# Changes to a minibinder against ribonuclease VapC

Target, ribonuclease VapC from the TACK group: MAWLVETDIVLAAINPKDPKHREARQIINQLTGIHLSPYTLIEIDLLIRSENLKILDQEKFWQKLAQALQYHEIRTLPPRPEYHKTAYRLREKHGLTYFDSLHAATAITEKLALISYDEKAYQNLPELKYKHPTTISKG

Starting binder: MTLEELADELVEKAKRAFENGEDPDDVYDEVEEILKKYPKKIQRELRLALFEFFEDSDDPDLSLFFLIELN

Structure prediction before any mutation:
Amino acid sequence: MAWLVETDIVLAAINPKDPKHREARQIINQLTGIHLSPYTLIEIDLLIRSENLKILDQEKFWQKLAQALQYHEIRTLPPRPEYHKTAYRLREKHGLTYFDSLHAATAITEKLALISYDEKAYQNLPELKYKHPTTISKG
Amino acid sequence: MTLEELADELVEKAKRAFENGEDPDDVYDEVEEILKKYPKKIQRELRLALFEFFEDSDDPDLSLFFLIELN
């Protein structure tokens, strides 16, 4: 099975002070075939710009994140207009927020199982294979 | 103890733990217990020293952890 990890998994995995850090790290270390949507990088960048993610050195952060993604064999997917088409439909039909709709649309289009802590956003989307991290770390 | 001496001690502690095969999360936790005792300005300088030491490590995760300030 191939996976898409949502931005919340990446954020938990890179921040040792996150209460979900160790579980997110276990998932990244346990699974193979992990992907990111292209929008995760934008979402992280916006969090840094808004100071909701505080980084001591931004240039070094992006360099190290690239190395960590490679080390863990996590592949970032390229953006596709098809993801935006599907994301718009998901927002109209299910009321997802902007980035949630893009992550879900990417996973649906690429037939990946989406891993995220955000059950409210994803668990009731019939086209999406959704997994909560705890069902993976305990299984 | 000077800031340089403190940084050297902390780097050496983290280095030994990492070389003994400790999980990066465990190495970070040991270092954090020491860091949190100091003012934020000192913590920032110590984190940068730790980052610089681990920057060329084969495992990028520990150096990445030292770049995260809050959250």

All structures and outcomes here came from computational prediction, and none was measured in an assay.

## Candidate 1: E55D and L67Q

The E55D/L67Q variant's predicted affinity decreased relative to the baseline, the best design so far, which remained the starting binder. Binder Asp55 kept the salt bridge to target Lys60 and added one to Lys64. Binder Gln67 gained a hydrogen bond to the backbone of target Asp57 but lost leucine's packing against Lys60, while binder Leu64 left target Ile14. The new polar contacts apparently did not repay the lost packing.

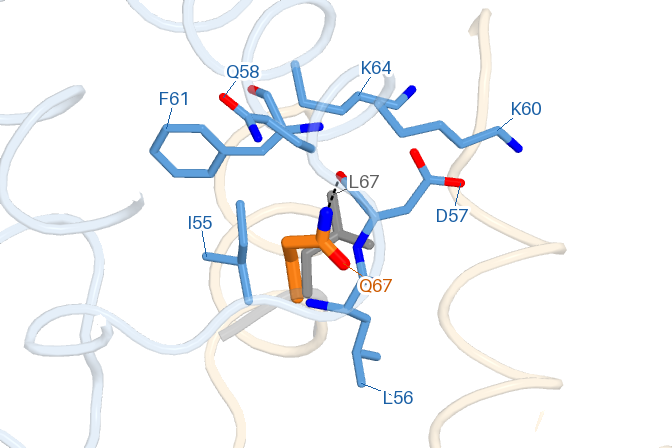
L67Q near target Leu56, Asp57, Lys60 and Phe61, with the old side chain gray, the new one orange and target residues blue. In every panel, a dashed line is a polar contact in that particular model; a bond that most other predictions lack is treated as absent in the text.

## Candidate 2: F66R and L70M

Once F66R and L70M were made, the binder was predicted to grip far more loosely than the baseline. Binder Phe66 and Leu70 had only grazed target Leu56 and Asn15, respectively. Neither replacement could be placed with confidence, so contacts could not explain the drop.

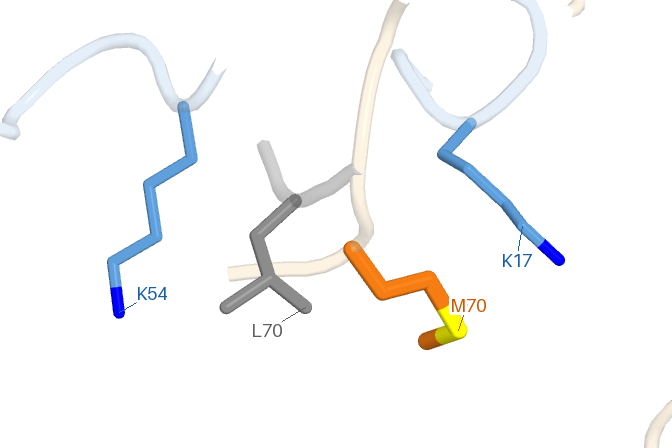
L70M with target Lys17 and Lys54.

## Candidate 3: D29N and E55F

In the prediction, the D29N/E55F variant seemed to bind less strongly than the baseline. Neutral Asn29 gave up the binder's salt bridge from that position to target Arg22. Binder Phe55 packed against target Gln63 and Lys64, and binder Glu52 took over its bridge to Lys60. Removing two acids facing basic residues may have hurt, as may lost packing that included binder Leu64 against target Ile14.

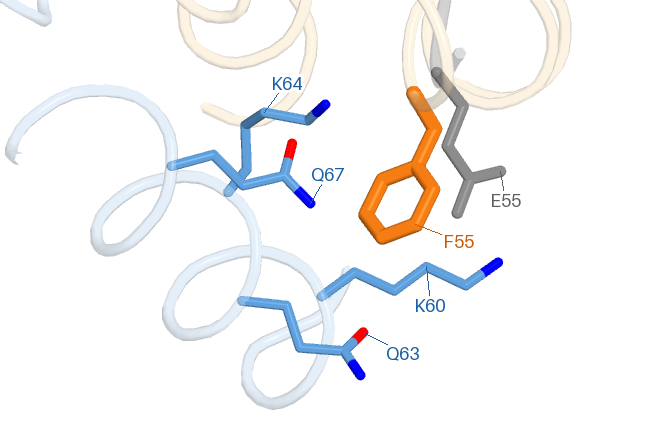
E55F with target Lys60, Gln63, Lys64 and Gln67.

## Candidate 4: P60I and I68L

The P60I/I68L variant's computed binding fell far short of the baseline's. At the start of the binder's fourth helix, Ile60 met the same target residues as proline: Gln67, Ala68 and Tyr71. In the following loop, Leu68 kept target Ile14, Asn15 and Phe61 and added Ile55. These contacts did not explain the loss, though side-chain shape or proline's rigidity may have mattered.

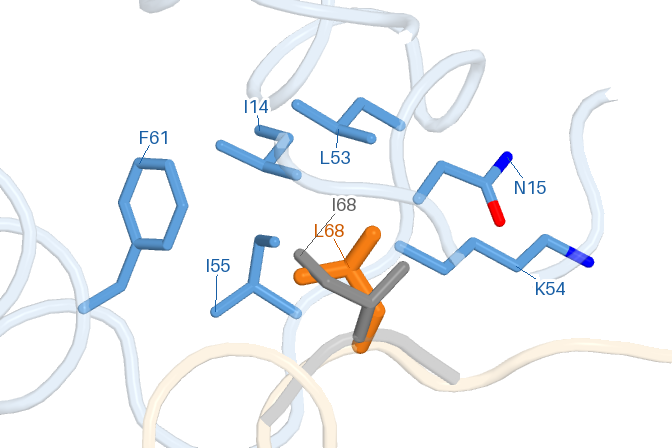
I68L with target Ile14, Asn15, Ile55 and Phe61.

## Candidate 5: R47Q and L67F

Predicted binding under R47Q and L67F was severely impaired. Binder Gln47 still rested on target Leu56 and removed a positive charge near target Lys17. Binder Phe67 kept leucine's contacts and also reached target Lys64, while binder Asp61 stopped packing against target Arg25. Little here accounted for so large a drop, although the ring may have been too bulky.

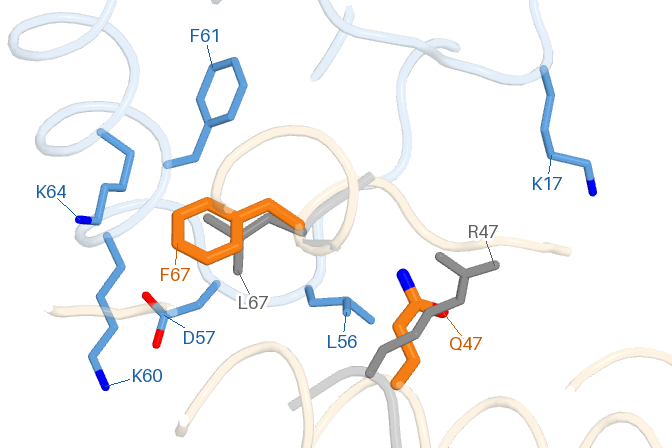
L67F and R47Q with target Lys17, Leu56, Lys60, Phe61 and Lys64.

## Candidate 6: F51Y and D59N

The F51Y/D59N variant's predicted affinity increased. Binder Tyr51, in the third helix, lay against target Lys60 and Lys64 as phenylalanine had. The binder's loop residue Asn59 kept its packing on target Tyr71 and added a hydrogen bond to it. That bond may have outweighed the lost bridge from binder Glu55 to target Lys60, but neither change was tested alone. Both entered the baseline.

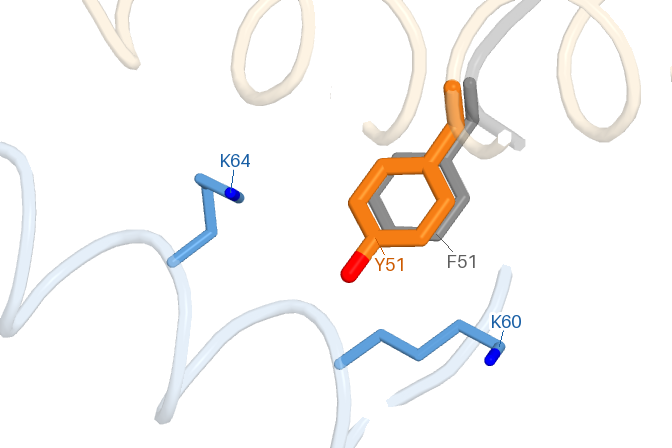
F51Y with target Lys60 and Lys64.

## Candidate 7: Y28R and D58V

With Y28R and D58V in place, the modelled grip was much looser than the baseline's. Binder Arg28 stayed on target Pro16 and hydrogen-bonded to His21, but brought positive charge close to Arg22. Binder Glu32 also lost its bridge to target Lys17. Binder Val58, like the aspartate, hardly reached target Tyr71. Repulsion on this basic patch was a plausible cause.

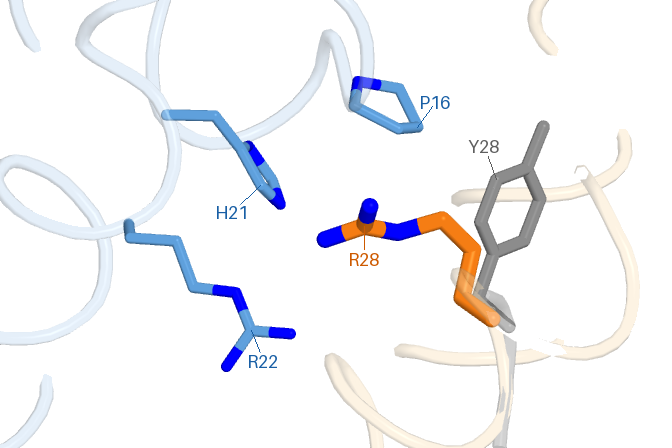
Y28R with target Pro16, His21 and Arg22.

## Candidate 8: R44M and L48K

The R44M/L48K variant appeared, by computation, to bind less strongly than the baseline. Binder Arg44 and Leu48 had both packed against target Leu56. Met44 made no lasting contact, and Lys48 merely brushed it. Uncovering this nonpolar side chain probably cost more than was regained elsewhere, including binder Glu55's restored bridge to target Lys60.

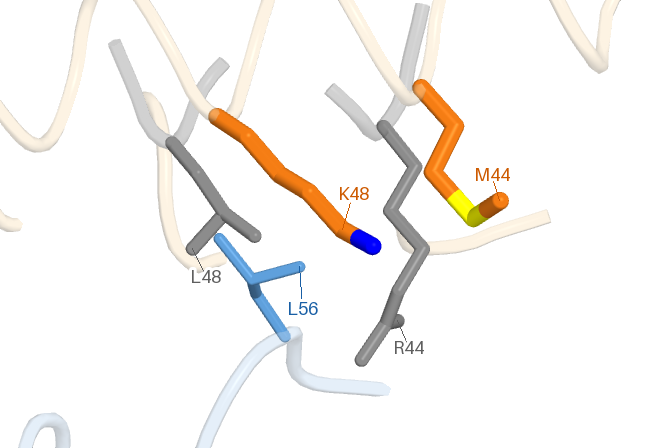
R44M and L48K with target Leu56.

## Candidate 9: L64A and I68M

The L64A/I68M variant's predicted binding underperformed the baseline by a wide margin. Binder Leu64 had reached target Ile14, Phe61 and Lys64, whereas alanine touched only Lys64. Binder Met68 held target Ile14 and Phe61 and exchanged Asn15 for Ile55. The small alanine likely left a gap over the hydrophobic patch.

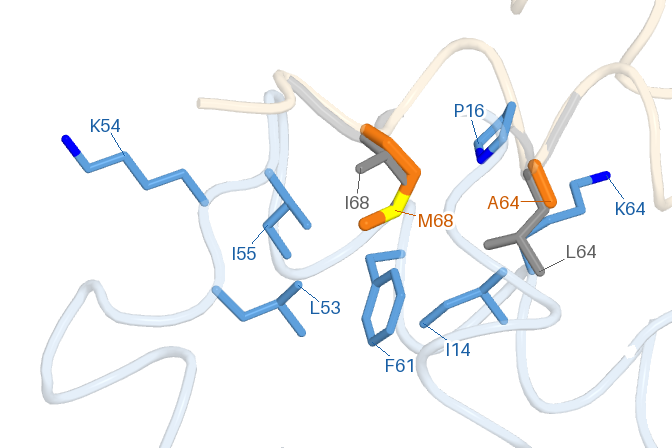
I68M and L64A with target Ile14, Ile55, Phe61 and Lys64.

## Candidate 10: L67G and N71F

Computed binding under L67G and N71F was greatly impaired. Binder Gly67 kept the backbone hydrogen bond with target Leu56 but had no side chain to lay against Lys60, and glycine may also have loosened the helix. The binder's terminal Phe71, like asparagine, scarcely met target Lys54. Several more distant contacts shifted too.

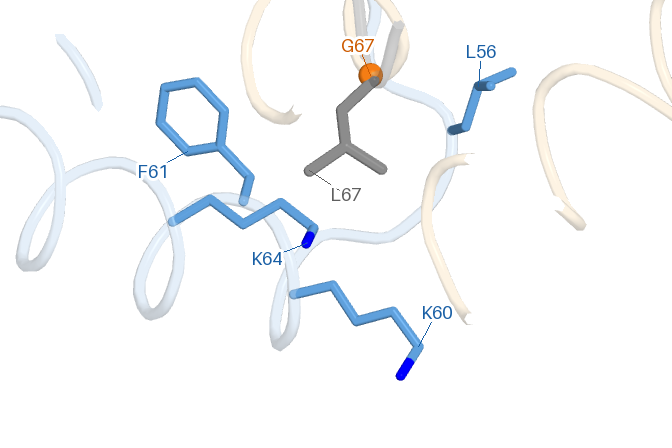
L67G with target Leu56, Lys60, Phe61 and Lys64.

## Candidate 11: P24E and E55N

The P24E/E55N variant's modelled affinity increased. Binder Asn55 kept its backbone hydrogen bond to target Lys64 and added another through its side chain, while binder Glu52 formed a bridge to target Lys60. Binder Glu24, like proline, made only marginal contact with target Arg25, though its charge suited that area. Either change could have helped, and both joined F51Y and D59N in the baseline.

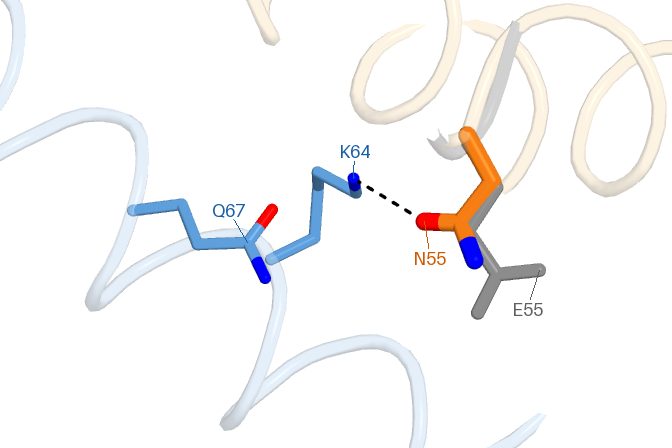
E55N with target Lys64 and Gln67.

## Candidate 12: P60Y and L64E

Once P60Y and L64E were made, the binder was expected to hold the target far more loosely than the baseline did. Binder Tyr60 kept target Gln67 but lost Ala68 and Tyr71, and binder Asn59 also left Tyr71. Binder Glu64 lost target Ile14 and placed a carboxylate against Phe61, probably a poor setting for a charge.

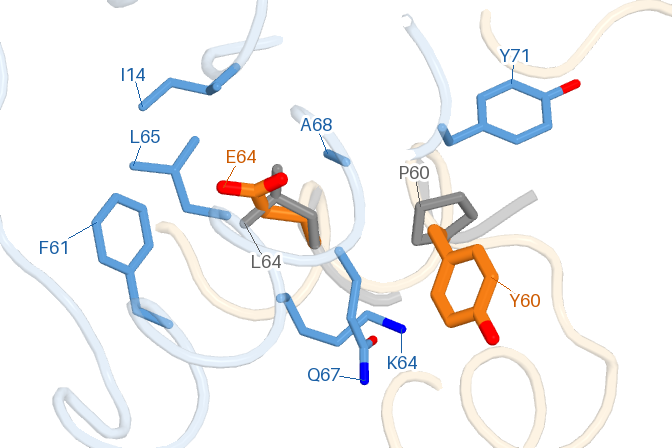
L64E and P60Y with target Ile14, Phe61, Lys64, Gln67, Ala68 and Tyr71.

## Candidate 13: N59D and F65M

The N59D/F65M variant seemed in the model to bind more weakly than the baseline. Restoring binder Asp59 removed the hydrogen bond to target Tyr71. Binder Phe65 had spanned target Ile14, Pro16, His21 and Arg25, while methionine retained only Pro16. A broad ring appeared to suit that surface better, though either loss could have contributed.

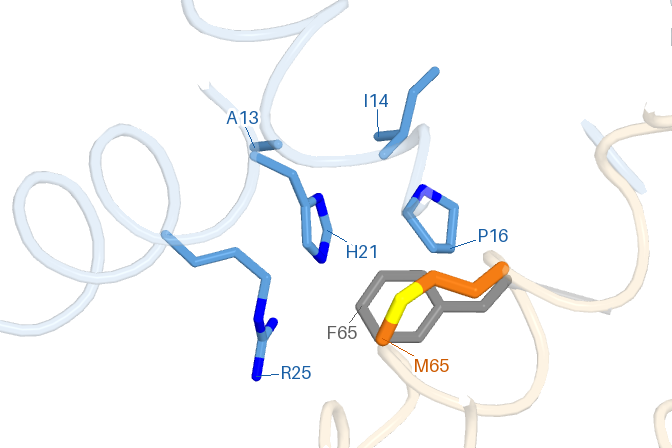
F65M with target Ile14, Pro16, His21 and Arg25.

## Candidate 14: L67G and E69S

The L67G/E69S variant's predicted binding trailed far behind the baseline's. Binder Gly67 and Ser69 preserved their backbone hydrogen bonds with target Leu56 and Lys54, respectively. However, Gly67 lost packing on target Lys60 and Phe61, and Ser69 lost it on Lys54. Backbone pairing apparently needed side-chain support.

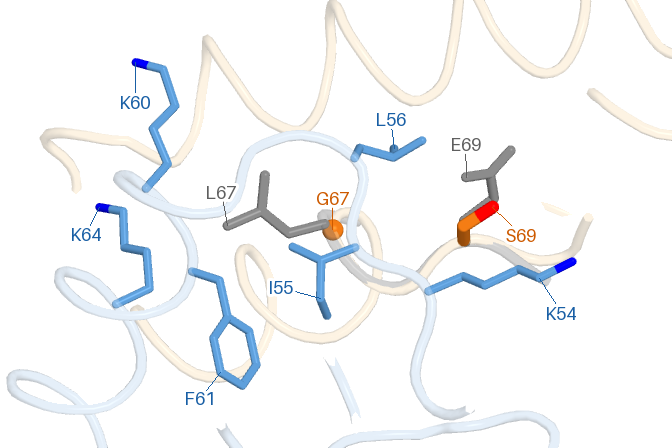
L67G and E69S with target Lys54, Leu56, Lys60 and Phe61.

## Candidate 15: L64I and F66W

Modelled binding under L64I and F66W was sharply impaired. Binder Ile64 kept target Phe61 and Lys64 but exchanged Ile14 for Leu65, and binder Ile68 came away from Phe61. Binder Trp66 remained at the fringe of target Leu56. Like alanine and glutamate, isoleucine at binder position 64 missed target Ile14, suggesting that leucine's shape mattered.

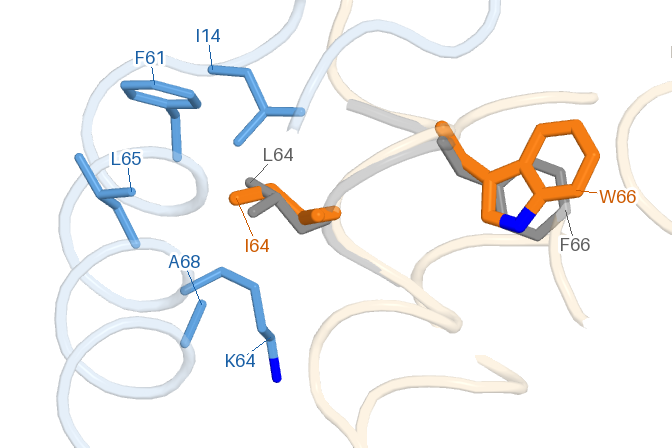
L64I and F66W with target Ile14, Phe61, Lys64 and Leu65.

## Candidate 16: R44L and P60Y

The R44L/P60Y variant's predicted affinity decreased steeply. Binder Leu44 maintained packing on target Leu56. This time binder Tyr60 kept all of proline's partners and added target Lys64, yet binder Asn59 again left target Tyr71, and binder Asn55 lost its backbone bond to Lys64. The large ring may have displaced its neighbours.

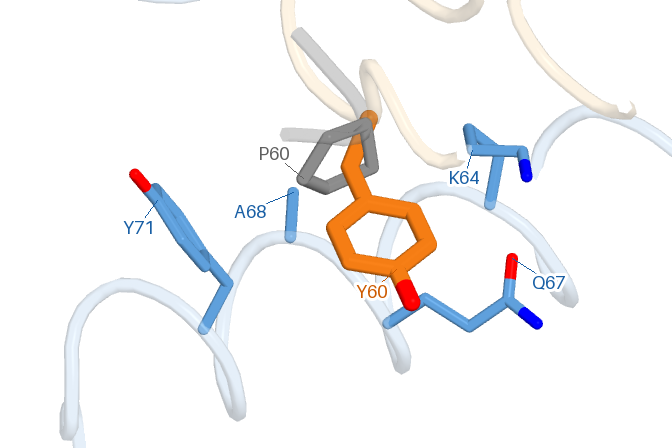
P60Y with target Lys64, Gln67, Ala68 and Tyr71.

## The final design

Candidate 11 was the best overall. It carried P24E, F51Y, E55N and D59N, had a confidently modelled interface, and was predicted to bind far better than the starting binder.

Final sequence: MTLEELADELVEKAKRAFENGEDEDDVYDEVEEILKKYPKKIQRELRLALYEFFNDSDNPDLSLFFLIELN

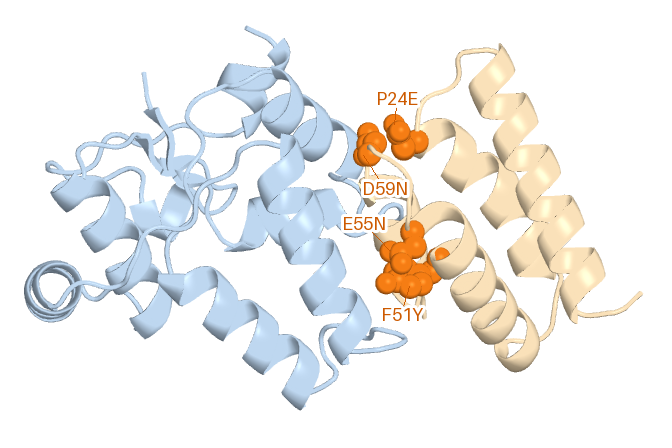
The final complex, with the target pale blue, the binder pale orange and side chains that differ from the start as orange spheres.

## What the target wanted

Because changes came in pairs, preferences at single positions remained inferences. The predictions favored a closely fitted nonpolar core: binder Leu64, Leu67 and Ile68 around target Phe61, with Leu64, Phe65 and Ile68 covering target Ile14. Binder Pro60 sat against target Ala68 and Tyr71, Arg44, Arg47 and Leu48 covered target Leu56, and the backbones of Leu67 and Glu69 paired with target Leu56 and Lys54.

Around that core, they favored acids at binder positions 25, 26, 29, 52 and 61, facing target Arg22, Arg25 and Lys60. Aromatic rings suited binder positions 28 and 51, and asparagines at 55 and 59 supplied hydrogen bonds to target Lys64 and Tyr71.

The predictions argued against adding positive charge near target Arg22, uncovering target Leu56, or shrinking, enlarging or charging the core. Every candidate that replaced binder Pro60, Leu64, Phe65, Leu67 or Ile68 was predicted to bind worse, even when the replacement was chemically similar.